The target is an archaeal aminoacyl-tRNA deacylase, an enzyme of the kind that removes amino acids from mischarged tRNAs. The site is a short helical stretch and the loops around it, which a 76-residue minibinder meets mainly with its first two helices. All structures and binding effects described here are computed, and none has been measured.

Target sequence: MEKTNPMRHLDRLKIPYEAIYYDGQGLNGMEIAEANGQDPNRVFKSLMTMGKEKCYYCFLVPVSGELDLKKAAASVGEKSVSMLKSDQLLPLMGYVHGGCSPLCTKRPVTVVIDESAKKEDYMYFSAGKVGCQLKVKVEDLPKMMEFRFADIRRPESVQ

Starting binder: EKFEDFTEEEQEIVADQRQQVRGSLPYYEADGYSLKNEGDYKKIFGLYMMYLEANYPDASEESLNRIKTFVMDEVR

Predicted structure:
Amino acid sequence: MEKTNPMRHLDRLKIPYEAIYYDGQGLNGMEIAEANGQDPNRVFKSLMTMGKEKCYYCFLVPVSGELDLKKAAASVGEKSVSMLKSDQLLPLMGYVHGGCSPLCTKRPVTVVIDESAKKEDYMYFSAGKVGCQLKVKVEDLPKMMEFRFADIRRPESVQ
Amino acid sequence: EKFEDFTEEEQEIVADQRQQVRGSLPYYEADGYSLKNEGDYKKIFGLYMMYLEANYPDASEESLNRIKTFVMDEVR
């Protein structure tokens, strides 16, 4: 199958990755992790947001958790950030919902990854299309993009 | 139009588009879009066409319109 732009990016940088394909129909991130036999704490969703002055931020949190918008704003020095609306995502970032990647966005983003990733040796995040993920070594993240780690996850819920 | 009326190359694009629409459409619906509303339908149609143009720049606009219409008819 044809490679995505994030895959081509990693290929150019000679960063090893595994492409994982799955049926993306109707499943949330937790359900996808379960269907693929993945640890949900290693599967990260990419949440596209905007602060003031149309600055864009991509926050990665485990599918087992939720983004804390106040912590997210603090991590990048904003008073607040808000989720891009569904109709803004594709024109601004170049991705459909469920297929957002921190790599190769249409407009520049600042990337923040939830610090829980630090304790993992590998992680998964979208390859830029619904139904496709990249499995990469966490140690390779600085080779593929500028980012920082921060605590941006809501406190866990027992729901 | 039937799936079999598309070329093999077009059928691969149809398969990709099905996946993207089925995976992303619930998010539009959660934001209050409805495919039964003509304005919402036209807007969502345009967004998925933007996806196709960006990901399949070598395909003709006519081919992409046929594919998009086919997939949107399936979900509408």

In the starting model, the binder's first helix runs from target K129 and V130, past V96 and H97, to S86. Its second helix lies against target D87, L90 and P91. Each mutant alters the binder and is compared with the parent sequence, meaning the best design up to that point.

Following Y33Q, the complex is predicted to be far less stable. Y33, in the loop between the two helices, lies against target D87 and hydrogen-bonds to it. The mutant cannot be placed on the target with confidence. Glutamine can donate a hydrogen bond too, so the tyrosine's reach and flat ring probably matter.

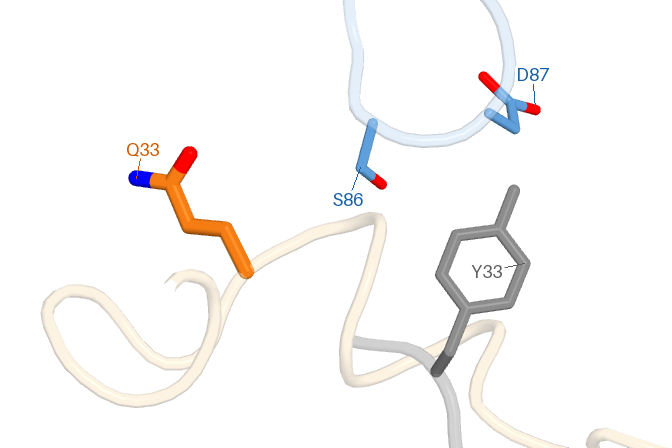
Y33Q overlaid on the parent's pose near target S86 and D87, with the old side chain in gray, the new one in orange and target residues in blue. In every panel, a dashed line is a polar contact in that particular model; only those that persist from model to model count as bonds in the text.

For E9D, the computed verdict is neutral. Neither acid makes a lasting target contact from this spot on the first helix, and the charge is unchanged. Binder Q20 picks up a contact with target V96, to no evident benefit.

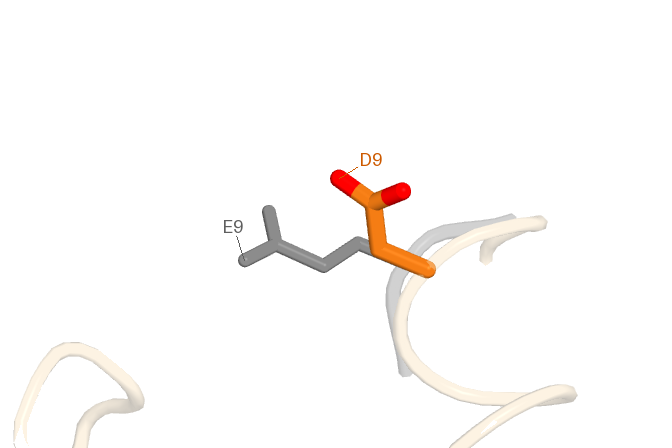
E9D, with no target residue near enough to show.

The predicted effect of L47K on binding is a large reduction. L47, on the second helix, rests against target D87 and P91, whereas the mutant has no reliable binding mode. A lysine might seem a good partner for the aspartate, but it probably gives up a snug nonpolar fit and puts a charge beside the proline ring.

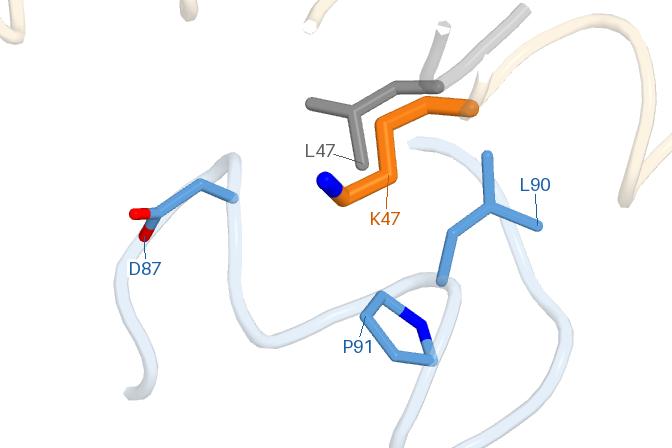
L47K beside target D87, L90 and P91.

Once M50E is made, the binder is expected to grip more loosely. M50, a turn further along, covers target L90 and P91. The glutamate keeps L90 and forms a salt bridge with target K106, but loses P91. The ion pair apparently does not repay the lost hydrophobic cover.

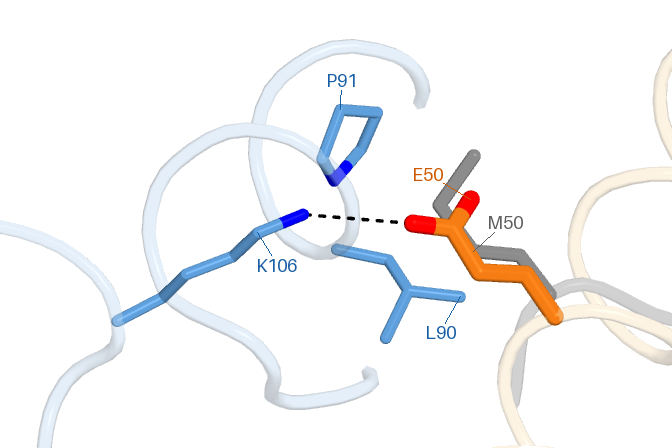
M50E with target L90, P91 and K106.

The S24R mutant's engagement with the target fades sharply in the prediction. S24, on the first helix, sits against target V96 and H97, and with arginine there the model finds no convincing placement. The helix probably passes too close to this loop to admit a long, charged side chain.

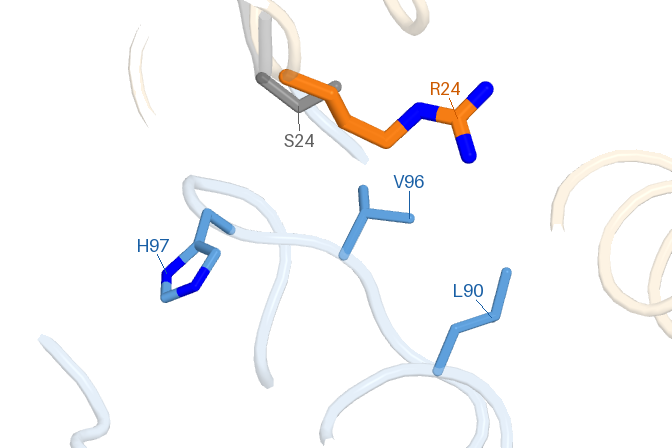
S24R near target L90, V96 and H97.

Q20W is predicted to be highly detrimental. Q20, also on the first helix, lies along target K129 and V130 and hydrogen-bonds to the V130 backbone. The mutant's position on the target is uncertain. A rigid indole is presumably unable to reproduce the slim amide's combination of fit and hydrogen bonding.

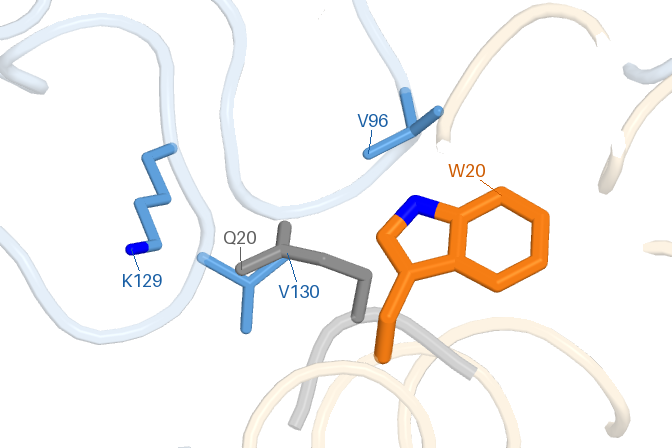
Q20W among target V96, K129 and V130.

With M50W, the modelled complex is much less stable. The tryptophan keeps target P91 but loses L90, and a new backbone hydrogen bond between binder Y27 and target S86 does not rescue it. Both replacements at 50 hold only one of methionine's two partners, which suggests that a flexible nonpolar chain is suited to spanning them.

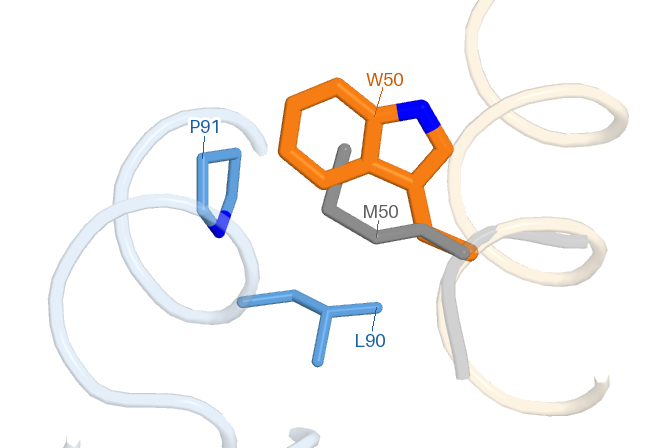
M50W against target L90 and P91.

Q17I comes out as a predicted gain, and this mutant becomes the parent sequence. Neither glutamine nor isoleucine makes a steady target contact here, so direct contacts do not explain the result. Isoleucine may improve the binder's own packing and steady the first helix, but that is conjecture.

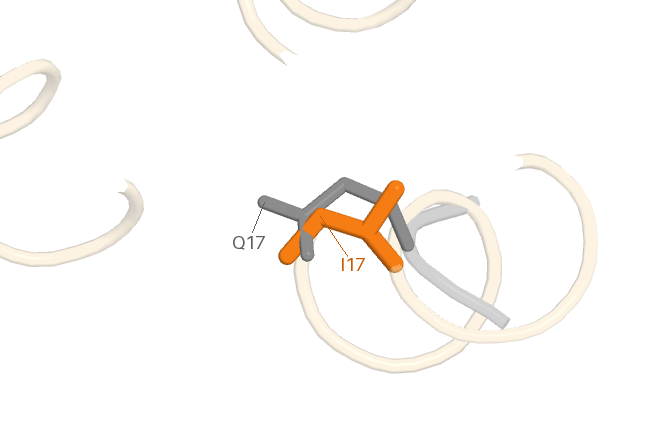
Q17I, with no target residue close enough to appear.

Judged against the new parent, Y28W reduces predicted binding. Both rings, late in the first helix, touch target S86 and D87. Nearby, however, binder S24 loses its contact with target V96 and gains a hydrogen bond to the H97 backbone. The larger ring may nudge the helix into a poorer seat.

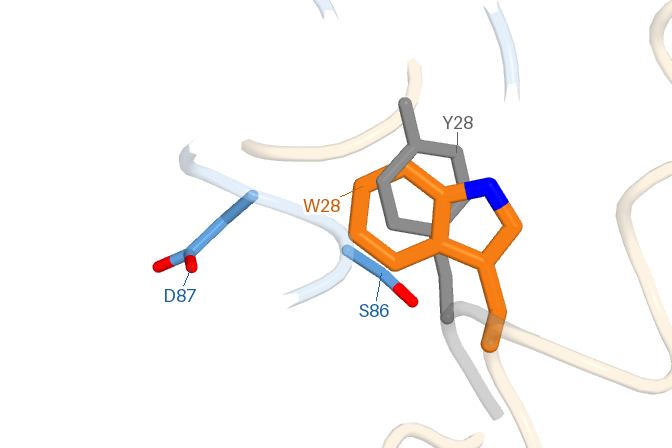
Y28W next to target S86 and D87.

After Y33D, the binder should grip far more loosely, according to the model. The tyrosine's hydrogen bond and packing with target D87 both disappear, and the aspartate finds no stable partner. Like charges may repel, but uncharged glutamine also fares badly, so the likelier common cause is loss of the long aromatic donor.

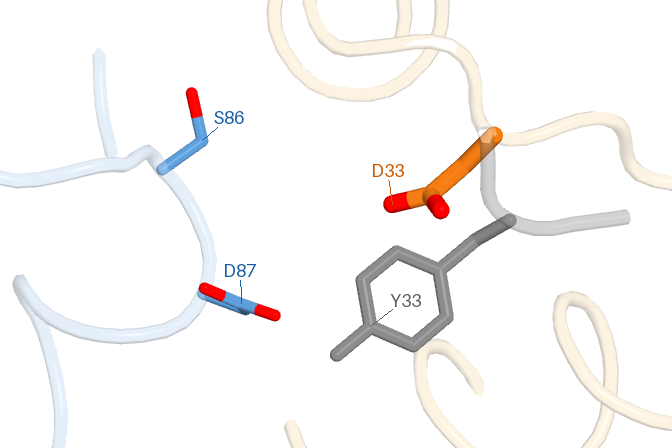
Y33D near target S86 and D87.

The Y56R mutant's predicted engagement weakens. Y56, in a loop after the second helix, only grazes target E2 and K129, and the arginine grazes E2 alone. Binder Q19 also loses its packing against target V130. Such a marginal residue may act indirectly, perhaps by supporting the first helix.

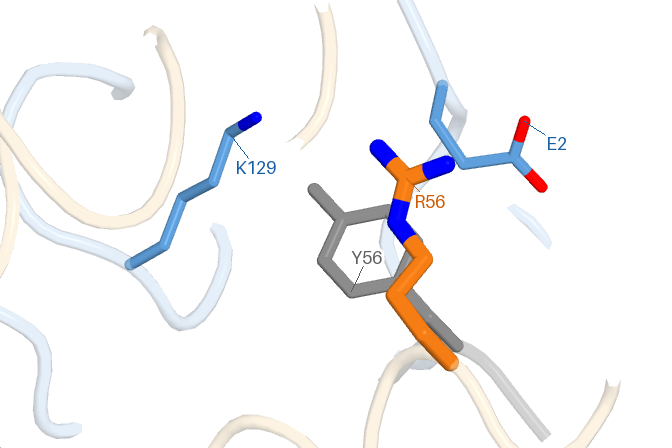
Y56R with target E2 and K129.

Y27A is computed to be beneficial, and it is carried forward with Q17I in the parent sequence. This first-helix position touches target H97 whether it is tyrosine or alanine, so the ring is not needed for that contact. Alanine may relieve crowding or favor the helix, though the contacts do not establish either explanation.

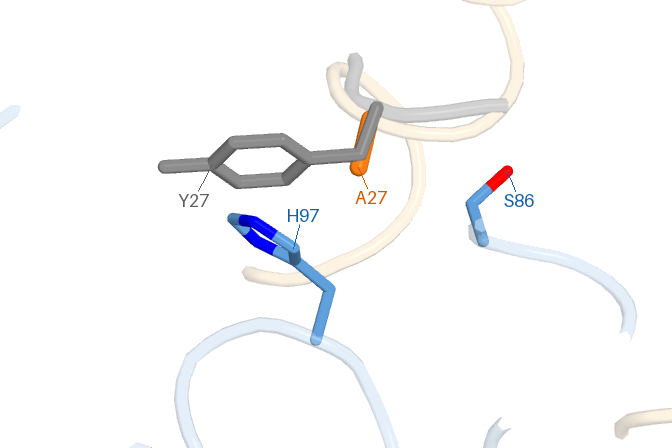
Y27A beside target S86 and H97.

Following E8P, the complex is predicted to be about as stable as before. Neither residue holds a contact with the target. Proline is probably tolerated because this is the beginning of the first helix, where its missing backbone NH costs little.

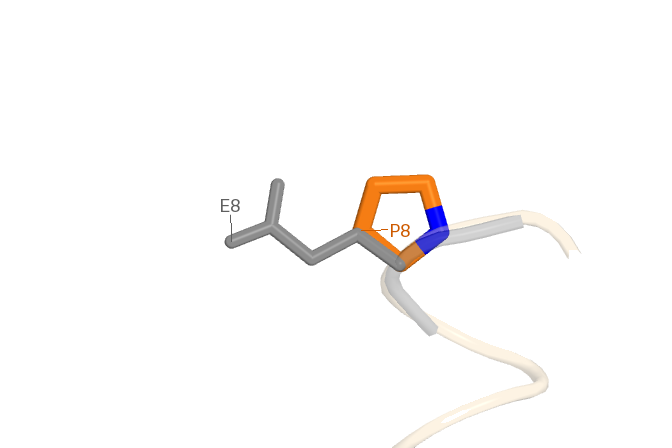
E8P, with no target residue in range.

For L47Y, the model's verdict is a loss. Tyrosine still touches target D87 and P91, as leucine does, but binder Y28 and K43 both lose contact with D87, including the K43 salt bridge. The ring seems to crowd its neighbors. Together with the lysine mutant, this points to a compact nonpolar residue at 47.

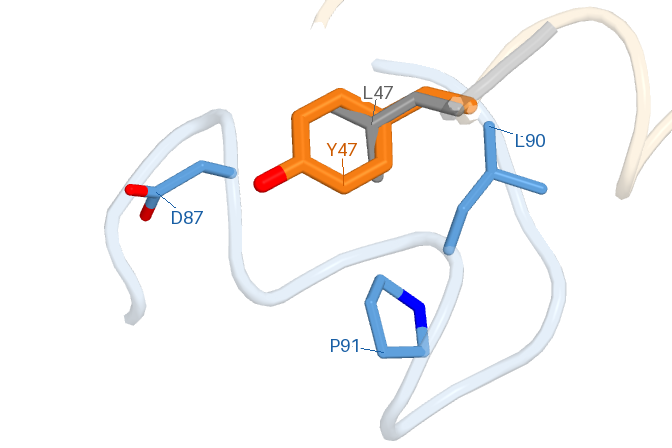
L47Y beside target D87, L90 and P91.

The effect of E29F on predicted binding is neutral. Neither side chain engages the target from this first-helix position, so the ring adds nothing to the interface. Binder Y28 slips off target D87 and binder Y51 off target L90, without an apparent penalty.

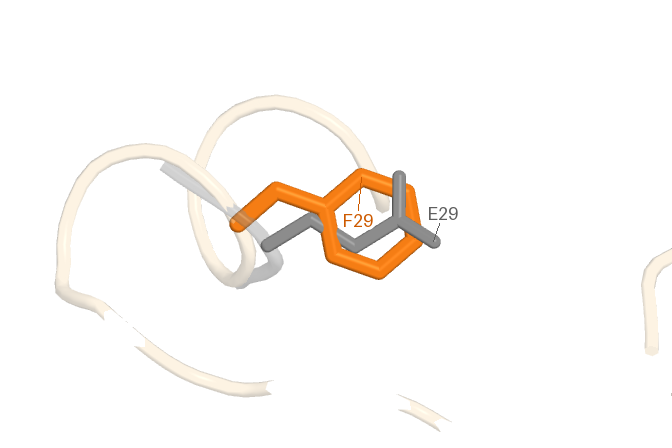
E29F, with no target residue nearby to display.

With Q20D in place, the expected grip is much looser. The glutamine's contacts with target K129 and V130 give way to an unreliable placement of the whole binder, despite the lysine's complementary charge. Aspartate is shorter and cannot donate a hydrogen bond. Since tryptophan is also poorly tolerated, glutamine's particular length and amide group appear to count.

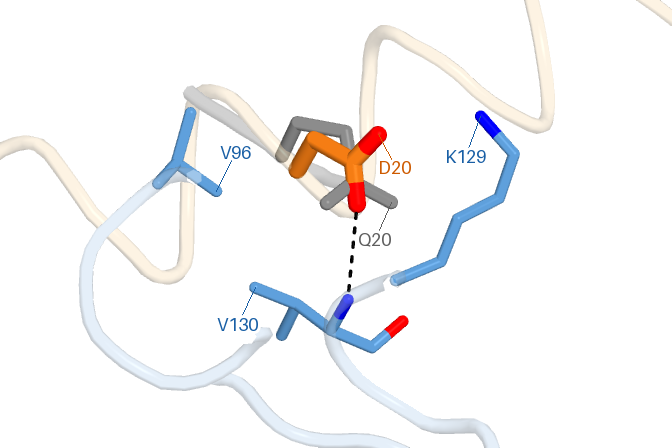
Q20D among target V96, K129 and V130.

The K43H mutant's engagement likely remains steady in the model, and the parent keeps its lysine. K43, on the second helix, touches target D87 and forms a salt bridge with it. Histidine makes a hydrogen bond instead, while binder L47 loses contact with target P91. A polar partner for D87 seems to suffice here without a full charge.

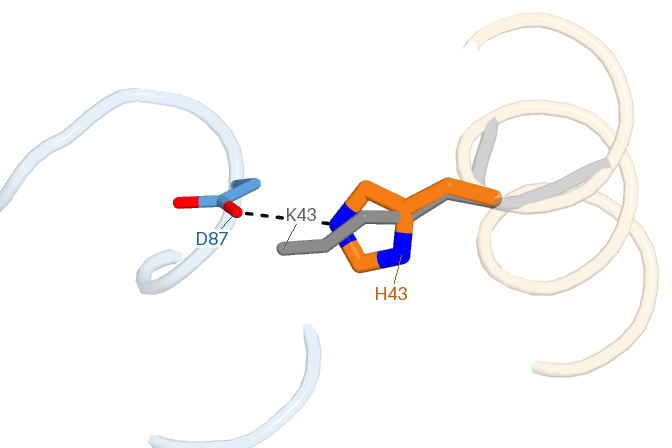
K43H facing target D87.

The best design overall is Q17I+Y27A, which has a confidently modelled interface and is predicted to bind far better than the starting binder.

Final binder: EKFEDFTEEEQEIVADIRQQVRGSLPAYEADGYSLKNEGDYKKIFGLYMMYLEANYPDASEESLNRIKTFVMDEVR

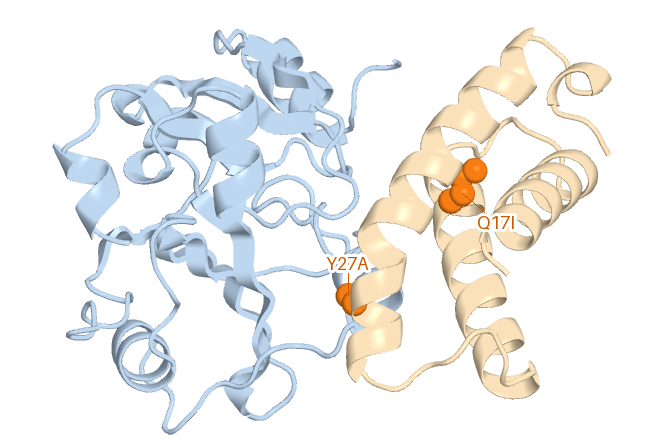
The final complex, with the target in pale blue, the binder in pale orange and the side chains changed by Q17I+Y27A as orange spheres.

The predictions favor a binder that surrounds target D87, with tyrosine at 33, tyrosine rather than tryptophan at 28, and a polar partner such as lysine or histidine at 43. Beside it, the target's L90 and P91 call for moderately sized nonpolar side chains, with leucine at 47 and methionine at 50. Along the first helix, the preference is for small residues facing target V96 and H97, namely serine at 24 and alanine at 27, and for glutamine at 20 to meet the target's V130 backbone. Away from direct contact, isoleucine is favored at 17 and tyrosine is worth keeping at the marginal position 56, while 8, 9 and 29 tolerate the changes tried.

The final model also has a salt bridge from binder D16 to target K129, hydrogen bonds from binder Q19 to target V130 and binder D31 to target S86, and packing of binder R22 on target Q25 and binder Y51 on target L90, though no mutant tests these positions. What the predictions discourage is extra bulk at 20, 24, 28, 47 or 50, shortening the side chain at 33, and trading a close fit for a charge, even when an opposite charge lies nearby on the target.